# Designing a minibinder for a Meliponini NPC2-like protein

Target, the NPC2-like protein from Meliponini: MSKTVCELIPNTNTTIKIGFTIDKDVSKVTAVVHGIIMNISIPFPLPNPNACETADSGIQCPLKKGDTLYYKNTLTVLKSYPKVNVIVKWQLKDENNEDIICVLIPSRIK

Starting binder: MRFRIYYPRKGDEEPLLIVANEGYELKIYRIIGDNYREIPESELPNPELFEEAKKDFNKYKEYYESKGYKVIPIEVEIEN

In silico complex, binder last:
Amino acid sequence: MSKTVCELIPNTNTTIKIGFTIDKDVSKVTAVVHGIIMNISIPFPLPNPNACETADSGIQCPLKKGDTLYYKNTLTVLKSYPKVNVIVKWQLKDENNEDIICVLIPSRIK
Amino acid sequence: MRFRIYYPRKGDEEPLLIVANEGYELKIYRIIGDNYREIPESELPNPELFEEAKKDFNKYKEYYESKGYKVIPIEVEIEN
Repeated sequence: MSKTVCELIPNTNTTIKIGFTIDKDVSKVTAVVHGIIMNISIPFPLPNPNACETADSGIQCPLKKGDTLYYKNTLTVLKSYPKVNVIVKWQLKDENNEDIICVLIPSRIK
Repeated sequence: MRFRIYYPRKGDEEPLLIVANEGYELKIYRIIGDNYREIPESELPNPELFEEAKKDFNKYKEYYESKGYKVIPIEVEIEN
């Protein structure tokens, strides 16, 4: 049976890579992450939310419509996190706080 | 783990998120503010298109593009 749920392992790092072609010119890219547990959206603060200023993020601003990008970031899964099913919502937002992309990642904290 | 997501958008409508897990699963979500709602197959306006899309998602992409949506394909990879 193929896995459809991303397993998040405590005391490990998890790397997300998001590939897409941007559909508008963008001068700033801010990553915003929420964990959705039982339909309650809980903010997940990132230490490095500004992708333009994050080394190895795959984002070099400004971005031009038609650019193909491979955003990368690494999360540390803390042992203190509850062991529940969670939908990880990962957004990249432009300078006007409007979505560039939005992904939902069904996950389980083990 | 790797999957493909399609993100049709049109104006101010709440976005759809179409998640295709290669080989097994096609799921549709409506994004509502900071939350989401999975759209069951029974609520889709064109169930025959949905069945075709399980085999060849380009048909679903073409449908939404013909309705004026911008369809952004997104590839996601998760590595532990």

All complex structures here, and the binding effects judged from them, are computed rather than measured.

## 1. Position 75

The first candidate changes E to S at binder position 75, and predicted affinity rises sharply. Both residues form a backbone hydrogen bond with target G19, but new contacts appear elsewhere: binder M1, F3 and V76 reach target K3, P106 and I18, respectively. A smaller, uncharged side chain may let the strands settle together better. This becomes the baseline.

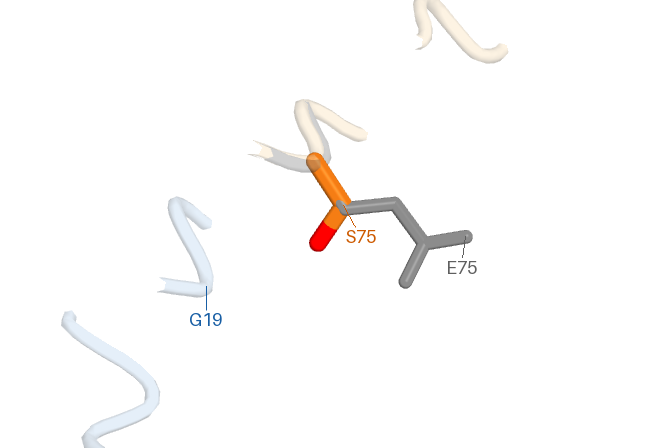
E (gray) to S (orange) at position 75, with target G19 (blue). Each close-up shows one of several predicted models, with close polar atoms joined by dashes; the discussion ignores those that don't recur across predictions.

## 2. Position 36

With Y to N at position 36, predicted affinity falls. Tyrosine lies against target I36, I87 and L104, whereas asparagine misses I87, and binder I31 also loses target L104. This hydrophobic patch probably suits a large ring better than a short amide. The tyrosine stays.

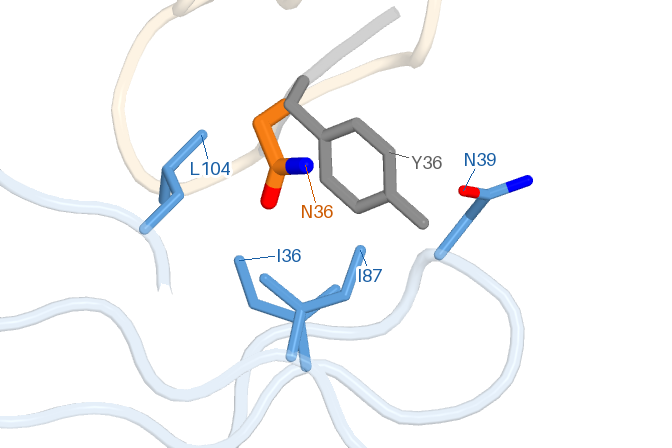
Y to N at position 36, with target I36, N39, I87 and L104.

## 3. Positions 14, 20 and 21

This candidate combines E to P at position 14, A to L at 20 and N to S at 21. Predicted affinity rises, and all three carry forward. Positions 14 and 20 have no stable target contact, and serine gives up asparagine's hydrogen bond to the target K3 backbone. Binder K70 gains a salt bridge with target D23, though it also nears the like-charged K65. No single change can be credited.

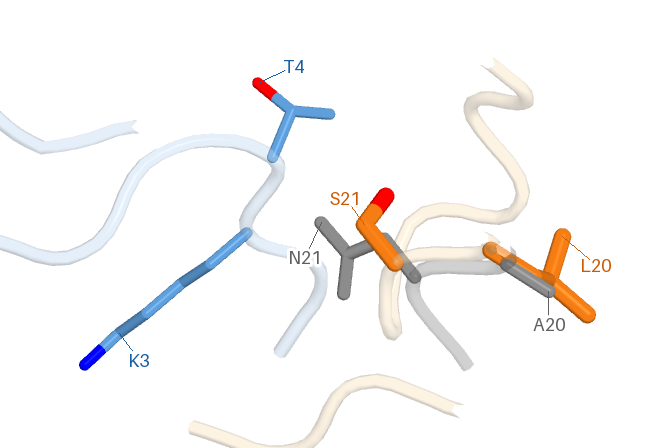
N to S at 21 and A to L at 20, with target K3 and T4.

## 4. Positions 36 and 77

Changing Y to D at position 36 and E to L at 77 makes predicted affinity fall steeply. The binder cannot be placed reliably, so there are no new contacts to interpret. A charge facing the target's hydrophobic patch is a plausible cause, but position 77 may contribute. Neither change is kept.

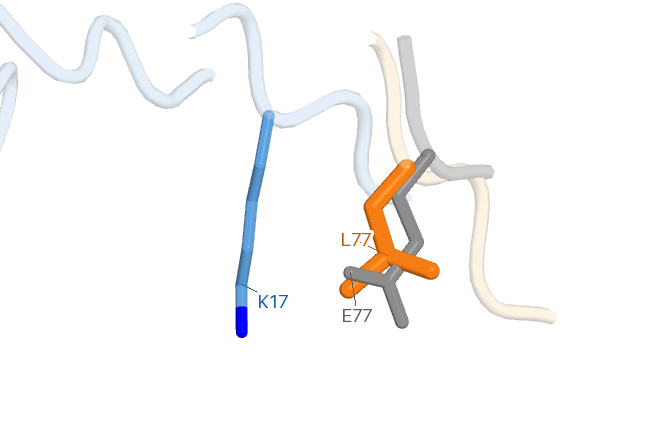
E to L at position 77, with target K17.

## 5. Positions 25, 35 and 75

Next come E to V at position 25, N to L at 35 and S to E at 75. Predicted affinity falls sharply, and the baseline stands. Valine loses touch with target T4, while leucine rests along target N39, I40 and S41 without asparagine's hydrogen bond. The contacts gained in candidate 1 disappear, suggesting that restoring glutamate at 75 is part of the cost.

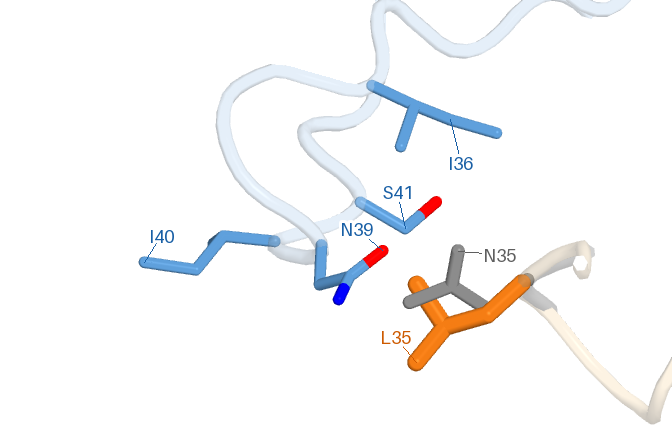
N to L at position 35, with target I36, N39, I40 and S41.

## 6. Position 79

E to K at position 79 leaves predicted affinity about level. The salt bridge with target K17 goes, but the backbone bond with target T15 remains, so strand pairing seems to matter more than charge here. The baseline keeps glutamate.

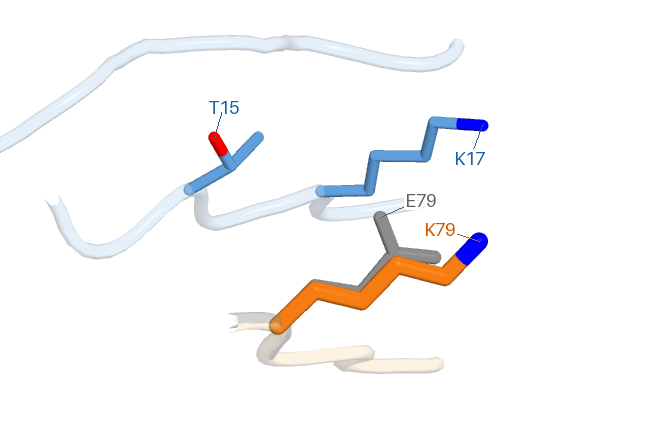
E to K at position 79, with target T15 and K17.

## 7. Positions 25, 34 and 35

With E to R at position 25, D to G at 34 and N to I at 35, predicted affinity falls a long way. No dependable bound arrangement emerges. Glycine might loosen the loop that bonded to target S41 and K89, and isoleucine's side chain cannot hydrogen-bond to target N39, but the effects cannot be separated. All three are dropped.

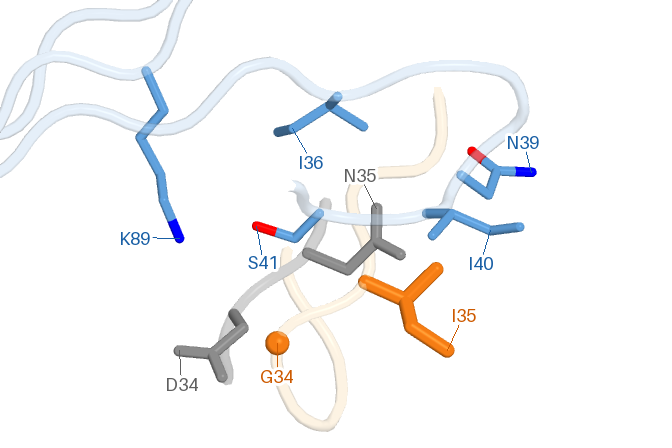
N to I at 35 and D to G at 34, with target N39, S41 and K89.

## 8. Position 75

After S to T at position 75, predicted affinity rises, giving a new baseline. Backbone pairing with target G19 persists, although a side-chain hydrogen bond that serine was making to it is lost. The contacts do not explain the gain; threonine's preference for β-strands might.

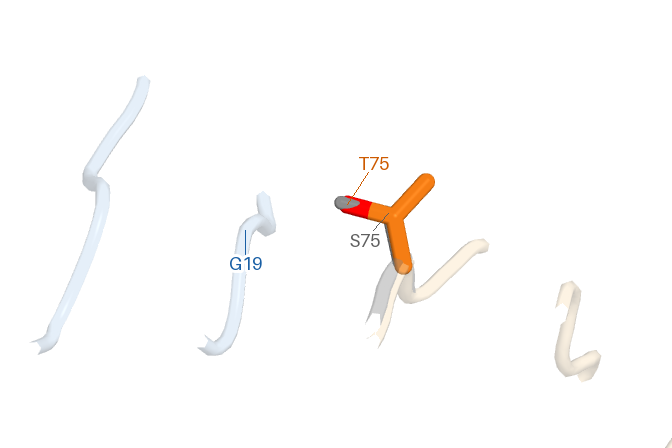
S to T at position 75, with target G19.

## 9. Positions 7 and 34

Y to R at position 7 and D to Q at 34 bring a large fall in predicted affinity. Arginine trades tyrosine's packing against target I101 and C102 for contacts with D99 and I100. Binder position 34 loses its backbone hydrogen bonds to target S41 and K89. Either loss could matter, and the baseline is unchanged.

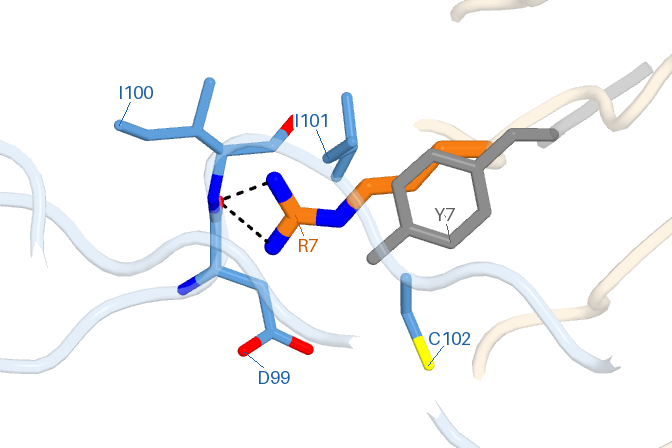
Y to R at position 7, with target D99, I100, I101 and C102.

## 10. Positions 8 and 29

This candidate has P to V at position 8 and Y to F at 29, and its predicted affinity rises. Position 8 makes no lasting target contact, either ring at 29 meets target L104, and binder L17 now reaches target C102. Valine may regularize the strand, or losing the hydroxyl may suit the nonpolar surface. Both are adopted.

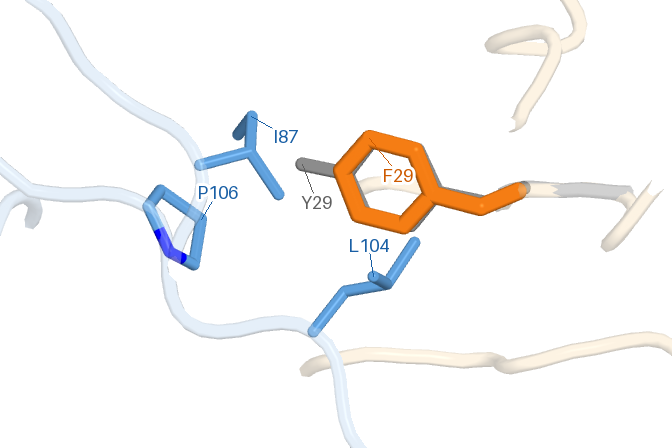
Y to F at position 29, with target I87, L104 and P106.

## 11. Position 35

For N to G at position 35, predicted affinity is essentially unchanged. The hydrogen bond and packing with target N39 vanish, as does the bond from binder D34 to target S41, so these appear dispensable. Asparagine nevertheless stays.

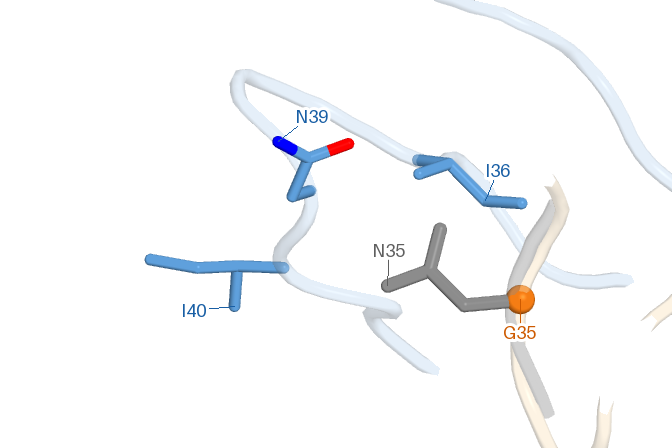
N to G at position 35, with target I36, N39 and I40.

## 12. Position 79

With E to D at position 79, predicted affinity holds roughly steady. The shorter acid preserves backbone pairing with target T15, again suggesting a tolerant position. The change is not carried forward.

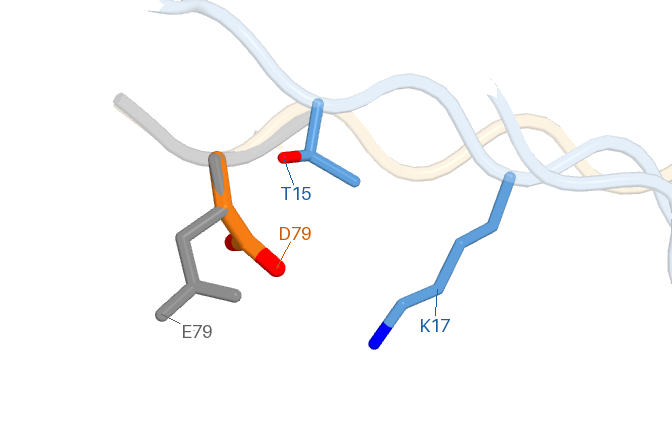
E to D at position 79, with target T15 and K17.

## 13. Positions 1, 73 and 79

The changes are M to F at position 1, P to R at 73 and E to L at 79. Predicted affinity falls steeply, and none is kept. Phenylalanine still covers target K3 through C6, arginine only grazes the target, and leucine retains the backbone bond with target T15. Binder F3, S21 and V76 lose some packing, but the contacts do not clearly explain so large a fall.

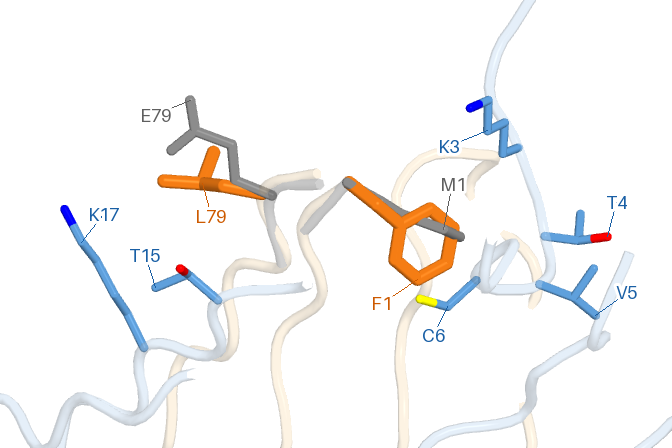
M to F at 1 and E to L at 79, with target K3 through C6, T15 and K17.

## 14. Positions 17, 27 and 29

Combining L to N at position 17, K to P at 27 and F to E at 29 makes predicted affinity fall sharply. Asparagine exchanges leucine's packing for hydrogen bonds to the target backbone at C102 and L104. Proline may distort its strand, and glutamate puts a charge against the target's nonpolar L104, so several causes are possible. The baseline remains.

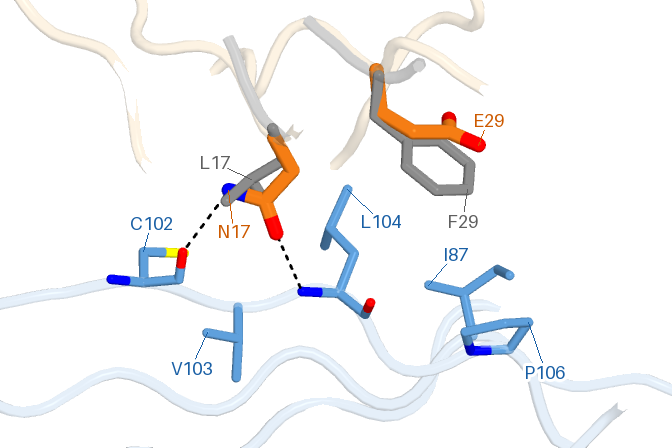
L to N at 17 and F to E at 29, with target I87, C102, V103, L104 and P106.

## 15. Positions 17 and 27

With L to D at position 17 and K to R at 27, predicted affinity rises, and both enter the baseline. Aspartate touches target V103 and hydrogen-bonds to the L104 backbone. Arginine lies against target P106, which lysine only brushed, and binder V19 joins it there. The credit cannot be divided, but polarity at 17 alone seems unlikely to explain the previous result.

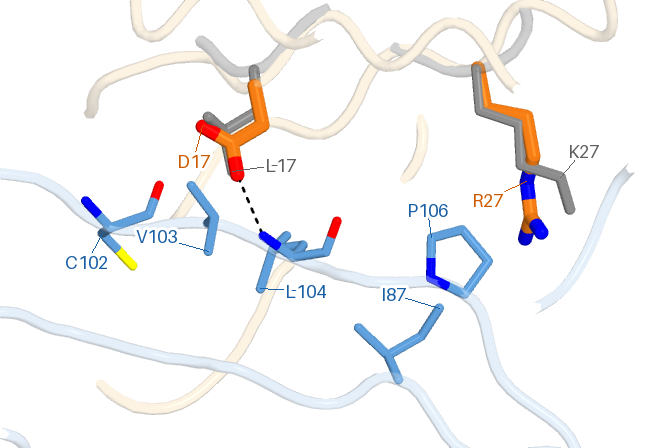
L to D at 17 and K to R at 27, with target V103, L104 and P106.

## 16. Positions 9, 25 and 79

R to Q at position 9, E to W at 25 and E to N at 79 produce a fall in predicted affinity. Arginine's hydrogen bond to the target D99 backbone is lost, along with position 79's salt bridge to target K17. Tryptophan still meets target T4, but binder G23 loses its backbone bond with target K3, perhaps through crowding. The candidate is set aside.

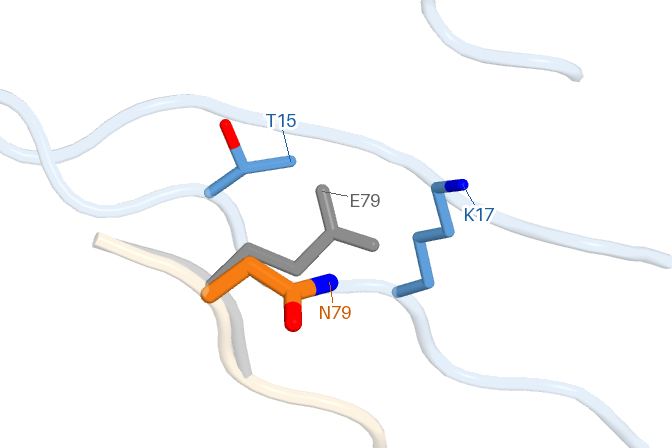
E to N at position 79, with target T15 and K17.

## 17. Position 25

When E to Y at position 25 is the only change, predicted affinity falls. Tyrosine keeps contact with target T4, yet binder F3, V19 and S21 lose their packing with target V5, P106 and T4, respectively. Tryptophan came with similar losses, suggesting that a bulky ring here shifts the neighboring strands. Glutamate is retained.

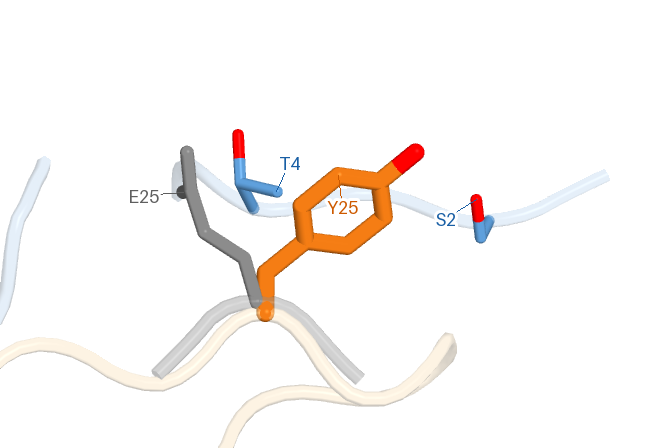
E to Y at position 25, with target S2 and T4.

## What the target wants

Candidate 15 is the best overall, with predicted affinity far above the start: MRFRIYYVRKGDEPPLDIVLSEGYELRIFRIIGDNYREIPESELPNPELFEEAKKDFNKYKEYYESKGYKVIPITVEIEN

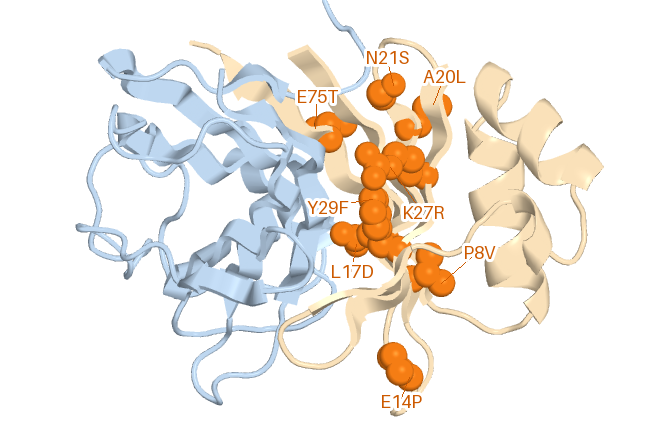
The final complex, with the target pale blue, the binder pale orange and side chains that differ from the start as orange spheres.

The predictions favor a binder strand whose positions 75, 77 and 79 pair through the backbone with target G19, K17 and T15. Position 75 prefers a small, uncharged side chain, with threonine the best tried, while 79 accepts either charge.

They also favor covering the target's hydrophobic surface: binder F29, I31 and Y36 gather around target L104, while binder F3, I5, Y7 and I74 follow the target stretch from I101 to P106. The clearest case for an aromatic ring is at 36. Binder V8 with F29, and D17 with R27, are supported only as pairs.

The modelled results argue against glutamate at binder position 75, a short polar residue at 36 and a bulky ring at 25. Replacing binder Y7 or D34, or introducing proline at 27 or a charge at 29, also looks unfavorable, though each was tried only alongside other changes.